# Swapping side chains in a minibinder against FliS

The target is the flagellar protein FliS from Sphingomonas.

Target sequence: MYAARKTYQTLSVASRIEAAGPHELVAILYEELLRALDVTRAALLQGKPEALRQGRERASSILIALEASLDFERGGTLAPSLGRIYRSMQKELAAFGNEPRAERLEAVRKGVGDLLGAWVQIAVRQAA

Starting binder sequence: NEELVEALLPFAAVALRWLRDNGGDIDEEEEEEELRRFRRELESGEVSPEGAVYAVASSASSR

The two are predicted to dock like this:
């Protein structure tokens, strides 16, 4: 039976990152960020403060990695713009840590979802 | 690559709109100015579309 096409979800994130080209790496990081935000939201709703902290820290770590991956020499104005966004999202997650409101998570989640959606369109162009 | 340019511009637009809407880091005029500047960089060849893609994730492919 077809187990091989579904195994990508059983691979560790680290293994997928090591195998990824630059475009796939960003897509993976955006996907993992969305997942971390969803875990954080679930922990908030369930009243689980340790899981809440861990989820927020995971989301923050992914944003730091995205920011660290930027090449300001090649990207024109795109790279600084993304740097400001990743930093602003990090600030919003820090504010969430001090005042945990679902709206703060939802704002970041919407931005990451929109970024991923637009980023995937770039992959379709390159694959063609 | 005109089609890659056409995909990169919406990505930049999403990014800048989020900054405008969520941090107050830029206003409407700054958003429009930054999009125009990026479009000019791509159209003039100052930034290659492939280079812009690599600029987003270059450290993962570095030595």
């Amino acid at each position: 039976m077809y187990a091989a096409r579904k195994t990508y979800q059983t691979l560790s994130v680290a293994s997928r990152i090591e195998a990824a080209g630059p475009h796939e790496l960003v897509a993976i990081l955006y996907e993992e960020l969305l997942r971390a935000l969803d875990v954080t939201r679930a922990a908030l709703l369930q009243g689980k403060p340790e899981a809440l902290r861990q989820g927020r820290e995971r989301a923050s770590s992914i944003l730091i990695a995205l920011e660290a991956s930027l090449d300001f020499e090649r990207g024109g104005t795109l790279a600084p713009s993304l740097g400001r966004i990743y930093r602003s999202m990090q600030k919003e997650l820090a504010a969430f840590g001090n005042e945990p409101r679902a709206e703060r998570l939802e704002a970041v989640r919407k931005g990451v979802g929109d970024l991923l959606g637009a980023w995937v369109q770039i992959a379709v162009r390159q694959a063609a | 690559n005109e089609e890659l340019v056409e995909a990169l511009l919406p990505f930049a637009a999403v990014a800048l709109r989020w900054l405008r809407d969520n941090g107050g880091d830029i206003d409407e005029e700054e958003e429009e100015e930054e999009l125009r500047r990026f479009r000019r960089e791509l159209e003039s060849g100052e930034v290659s579309p492939e280079g812009a893609v690599y600029a987003v994730a270059s450290s993962a492919s570095s030595r």

Every structure and binding outcome here is computed rather than measured.

## Round 1: G51D

G51, in the binder's third helix, only grazes target R74. Swapping it for aspartate is predicted to make the binder hold the target better. D51 lies against R74 and forms a salt bridge, so charge pairing is a likely reason. This design becomes the reference, the best so far, on which the next swap is made and judged.

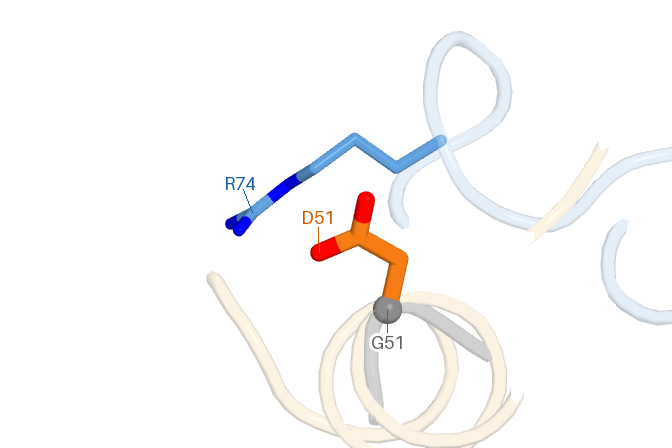
G51D beside target R74, with the old residue gray, the new one orange and the target's residues blue. Only one of the repeated predictions is pictured each time, with dashes for its possible hydrogen bonds; the discussion ignores those that don't recur across predictions.

## Round 2: A55M

Binder A55, in helix 3, rests against target D71 and R74 and shares a backbone hydrogen bond with D71. With methionine, predicted binding deteriorates, so A55 stays. M55 reaches target L70, G75, L78, A79 and L82, but binder A15, V56 and S59 each lose an interaction. The longer side chain may win its contacts by unsettling others.

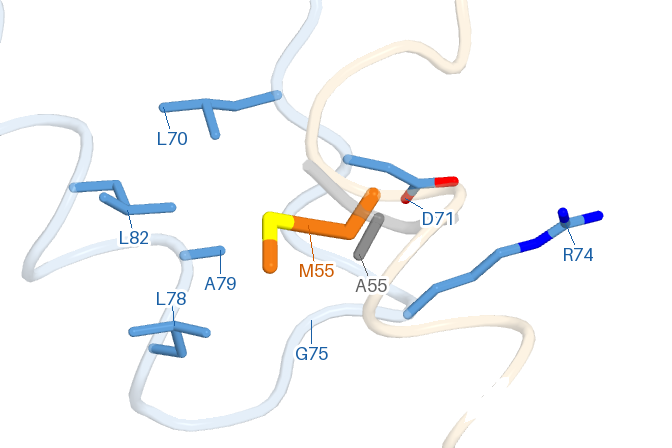
A55M among target L70, D71, R74, L78 and L82.

## Round 3: R37D

Binder R37, in helix 2, leans on target T77. The computed effect of reversing its charge is neutral, and the reference stands. D37 has no lasting target contact, which suggests that the arginine's contact contributes little.

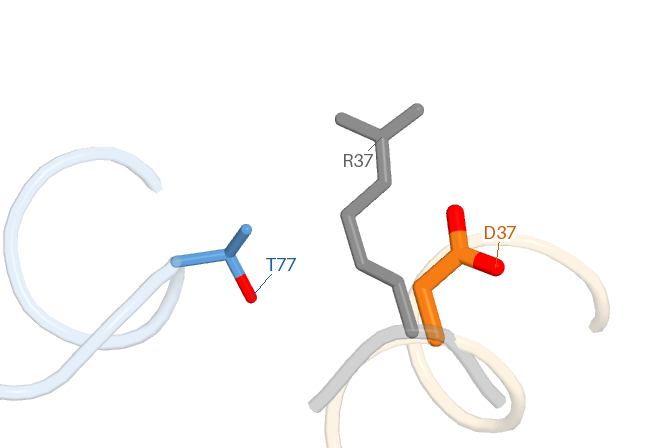
R37D beside target T77.

## Round 4: D25E

Binder D25 sits in a loop and just brushes target R84. The glutamate variant is predicted to bind about as well as the reference and is not kept. E25 finds no stable partner, as if this position were peripheral. Elsewhere, binder E3 gains contact with target R125, while binder S59 loses its backbone bond to target S69.

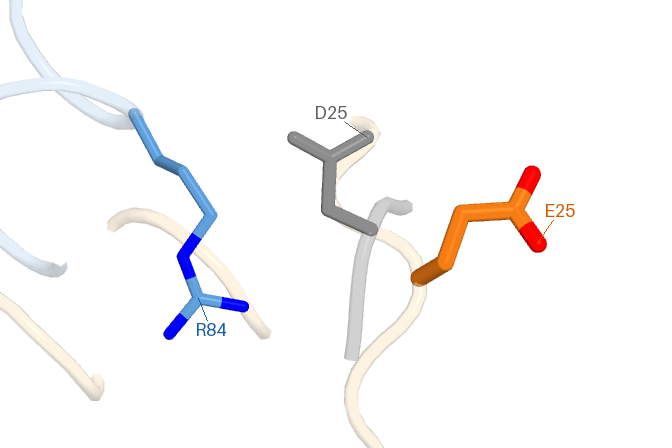
D25E near target R84.

## Round 5: L8I and V56K

Binder L8, in helix 1, touches target I122. Binder V56, in helix 3, nestles among target V26, L78, L82 and W119. Together the swaps are expected to leave the binder holding less tightly, and both are dropped.

I8 still touches I122, but K56 leaves the hydrophobic cluster for target D71, and binder A55 loses its backbone bond there. A charge unsuited to a nonpolar pocket is the likelier culprit, though neither swap is tested alone.

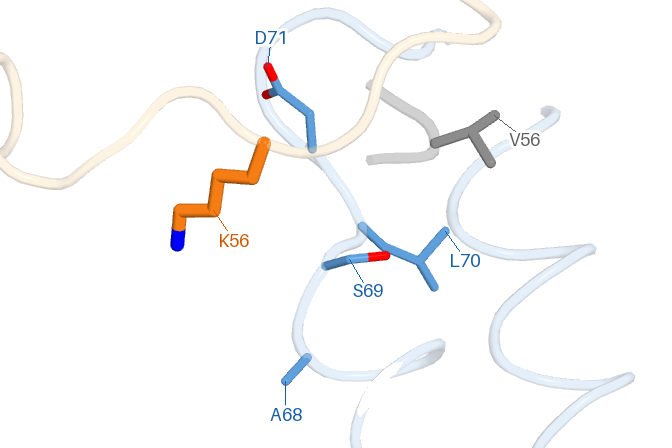
V56K near target A68, S69, L70 and D71, with the old binder overlaid on the new pose.

## Round 6: A15R

Binder A15, in helix 1, sits against target I85. Arginine makes the modelled binding worse, so alanine stays. R15 touches target S81 and I85 but comes close to target R84, which loses its contact with binder L19. Repulsion between positive charges, perhaps with crowding, is a plausible cause.

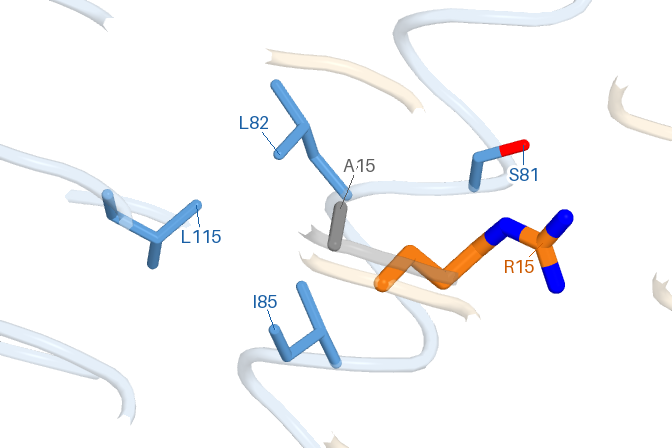
A15R with target S81, L82, I85 and L115.

## Round 7: Y54E and S59G

In helix 3, binder Y54 touches target P22, and binder S59 hydrogen-bonds to the backbone of target A68 and S69. Predicted binding improves with the pair, and both enter the reference. E54 forms a salt bridge with target R74, while G59 keeps the backbone bond to S69. The new charge pair may explain the gain, but this round cannot separate the swaps.

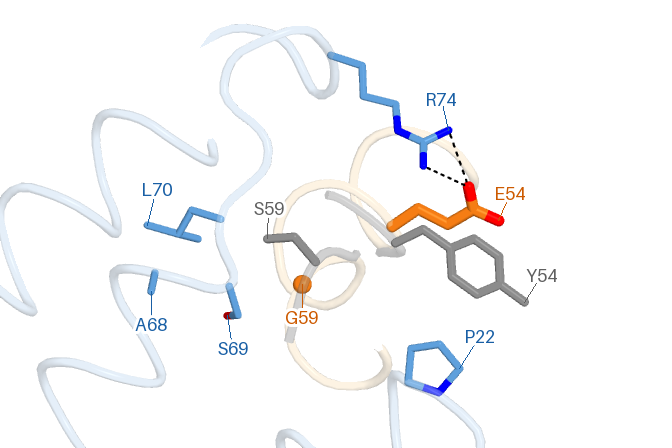
Y54E and S59G with target P22, A68, S69, L70 and R74.

## Round 8: V47G

Binder V47, in the loop before helix 3, contacts target G75. The computed effect of glycine is unfavorable, so valine remains. That contact disappears, as does the salt bridge from binder D51 to target R74. Valine may steady the loop and help position the next helix.

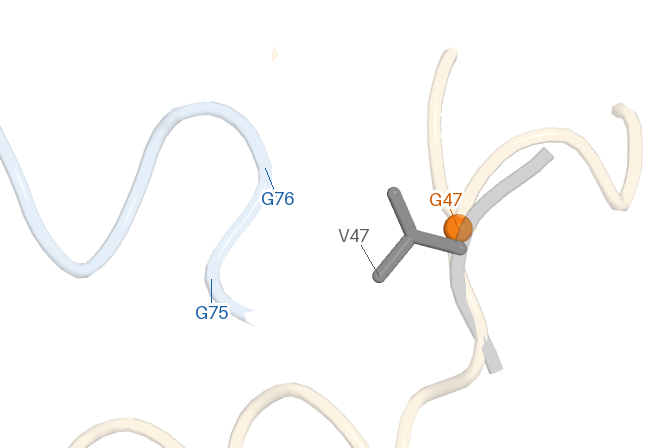
V47G beside target G75 and G76.

## Round 9: G59N

Binder G59 shares a backbone hydrogen bond with target S69. The asparagine variant roughly matches the reference in predicted binding, and glycine stays. N59 keeps the bond and also rests on S69. A bond between backbones needs no particular side chain, which probably explains the tolerance.

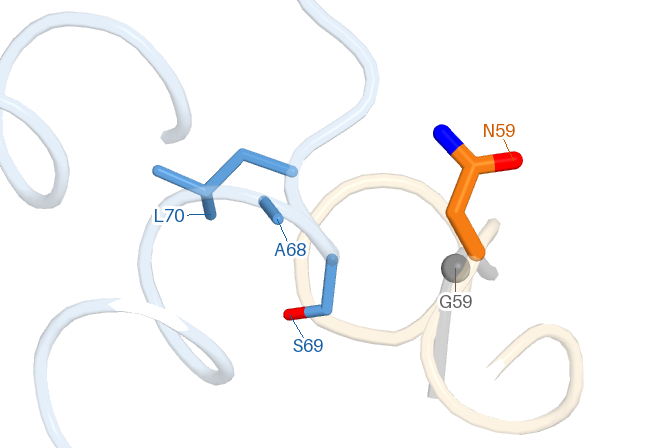
G59N with target A68, S69 and L70.

## Round 10: F38L

Binder F38, in helix 2, presses against target L78. Leucine is expected to leave the binder holding more tightly, and it joins the reference. L38 touches the same residue, so the contacts do not explain the gain. The smaller side chain may simply fit more comfortably.

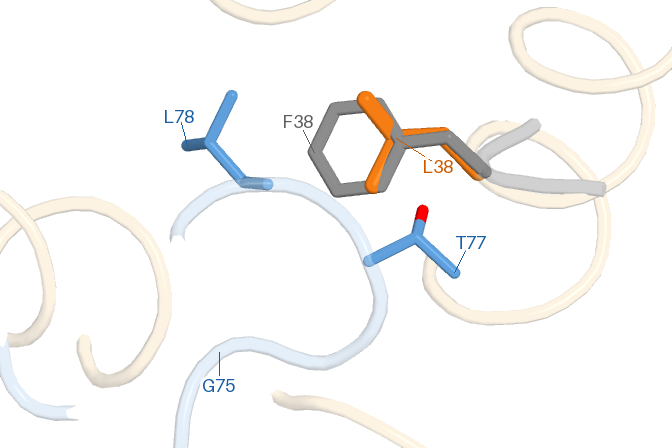
F38L with target G75, T77 and L78.

## Round 11: D25Q

In the current reference, binder D25 has no persistent target contact. Glutamine makes no real difference to modelled binding and is not carried forward. Q25 hydrogen-bonds to target S88, while binder D51 loses its close fit against target R74. A bond at the rim may gain little over bonding to water.

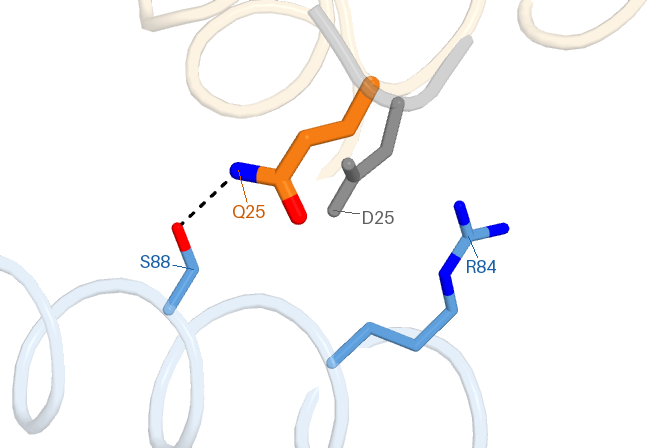
D25Q near target R84 and S88.

## Round 12: A7V and D51N

Binder A7, in helix 1, touches target I122 and R125, and binder D51 pairs with target R74. Predicted binding holds steady, and the reference is unchanged. V7 additionally reaches target Q121, while N51 loses the salt bridge. The effects may cancel, or that bridge may matter less now that binder E54 is available to R74.

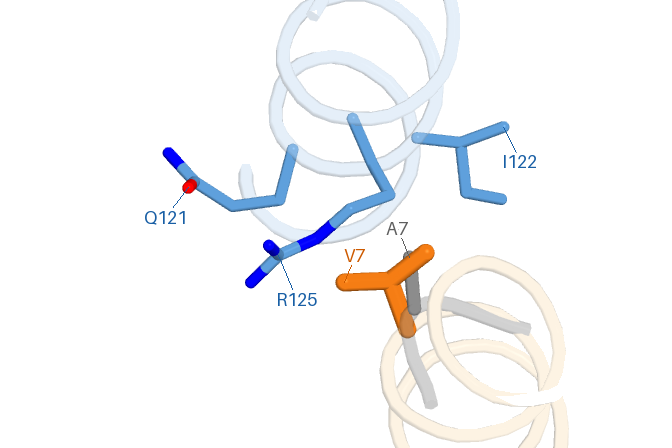
A7V with target Q121, I122 and R125.

## Round 13: A60G

Binder A60, near the end of helix 3, touches target L25. The computed effect of glycine is neutral, so alanine stays. G60 loses L25 and only skims target S69, whose backbone gains a hydrogen bond from binder S58. Either the methyl group adds little or the new bond compensates.

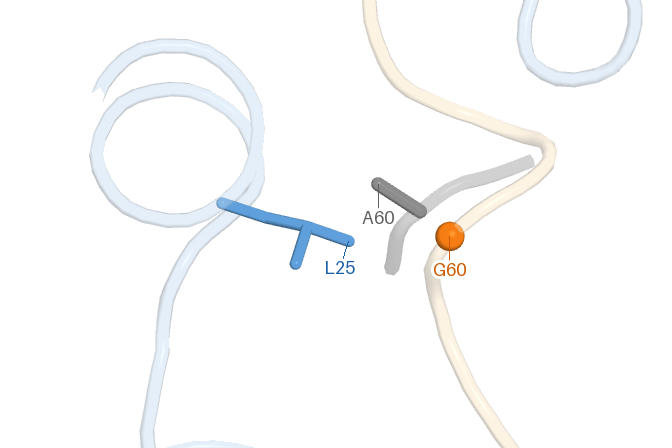
A60G beside target L25.

## Round 14: G59S

Binder G59 meets target S69 through its backbone, and this swap restores the starting serine. The variant is predicted to bind about as well as the reference, which keeps glycine. S59 regains its bond to the backbone of target A68 without evident benefit. This points to Y54E as the likely source of the gain in round 7.

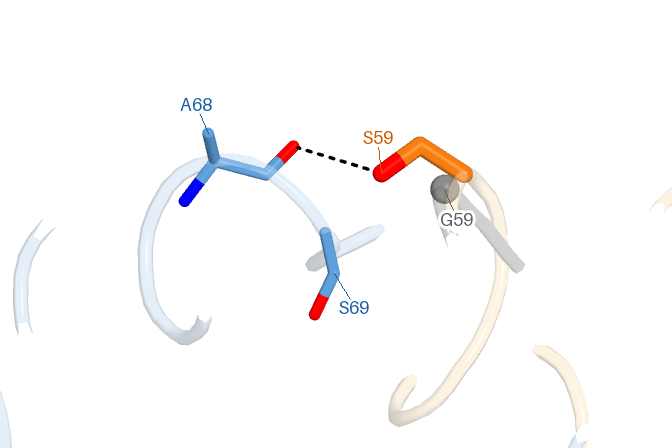
G59S with target A68 and S69.

## Round 15: F11K and A55L

Binder F11, in helix 1, is surrounded by target Y30, L78, L82, L115, A118, W119 and I122. Binder A55 lies against target D71 and R74. The pair is expected to leave the binder holding far less tightly and is discarded.

The variant cannot be placed reliably on the target, so its contacts are unknown. Lysine in a hydrophobic pocket is probably costly, and leucine may crowd position 55, but their shares cannot be separated.

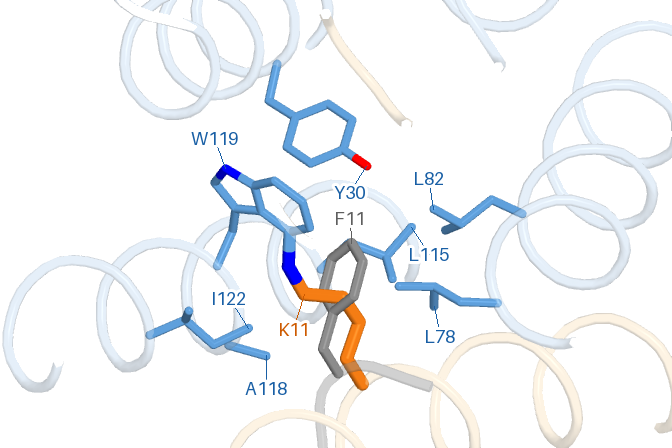
F11K with target Y30, L78, L82, L115, W119 and I122.

## Round 16: F11H and A15D

Binder F11 fills that same pocket, and binder A15 touches target I85. Predicted binding deteriorates sharply, and neither swap is kept. H11 retains much of the pocket but loses target Y30 and L78, while D15 still meets I85. Both put polar groups against nonpolar surface, where shedding water is probably expensive, and either could drive the loss.

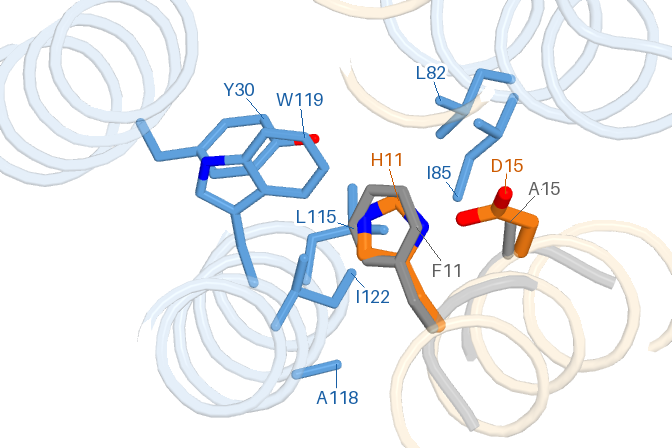
F11H and A15D with target Y30, L82, I85, L115 and W119.

## Round 17: A60F

Binder A60 reaches only target L25. Phenylalanine makes the modelled binding better and is kept. F60 spreads across target P22, L25, V26, L29 and S69. The ring appears to cover a largely hydrophobic patch that alanine hardly uses, which would also explain why glycine is tolerated.

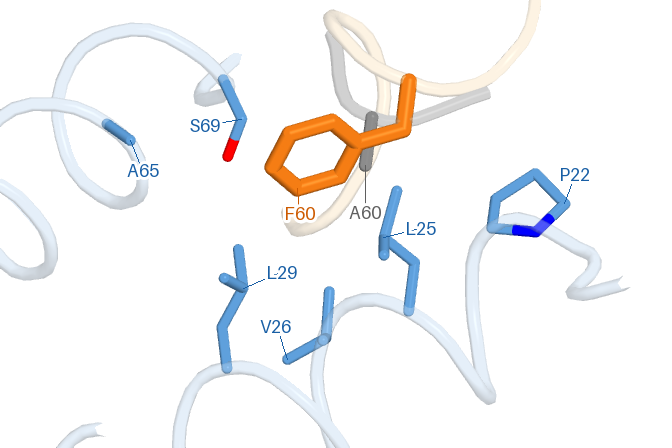
A60F among target P22, L25, V26, L29, A65 and S69.

## The best design

The final reference carries F38L, G51D, Y54E, S59G and A60F. It is predicted to bind far better than the start, with a confidently modelled interface.

Final binder sequence: NEELVEALLPFAAVALRWLRDNGGDIDEEEEEEELRRLRRELESGEVSPEDAVEAVASGFSSR

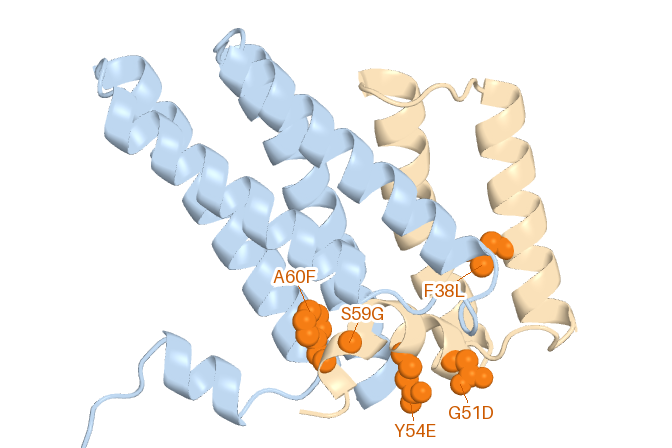
The final complex, with the target pale blue, the binder pale orange and the changed side chains as orange spheres.

## What FliS wants from a binder

The predictions favor a hydrophobic center: phenylalanine at binder position 11 and valine at 56, both against target L78, L82 and W119. They also favor leucine at binder position 38, an aromatic ring at 60 and valine at 47. Binder W18 makes broad contact and binder E41 hydrogen-bonds to target T77, though neither is tested.

Near target R74, the predictions favor acidic residues at binder positions 51 and 54. The salt-bridge explanation is tentative, since neither bridge persists in the final model. Binder helix 3 also makes backbone bonds to target S69 and D71, and its position 59 accepts glycine, serine or asparagine. Binder positions 25 and 37 tolerate the swaps tried.

The predictions argue against replacing alanine with larger side chains at binder positions 15 and 55, and against glycine at 47. Paired swaps also suggest avoiding polar or charged groups at 11, 15 and 56.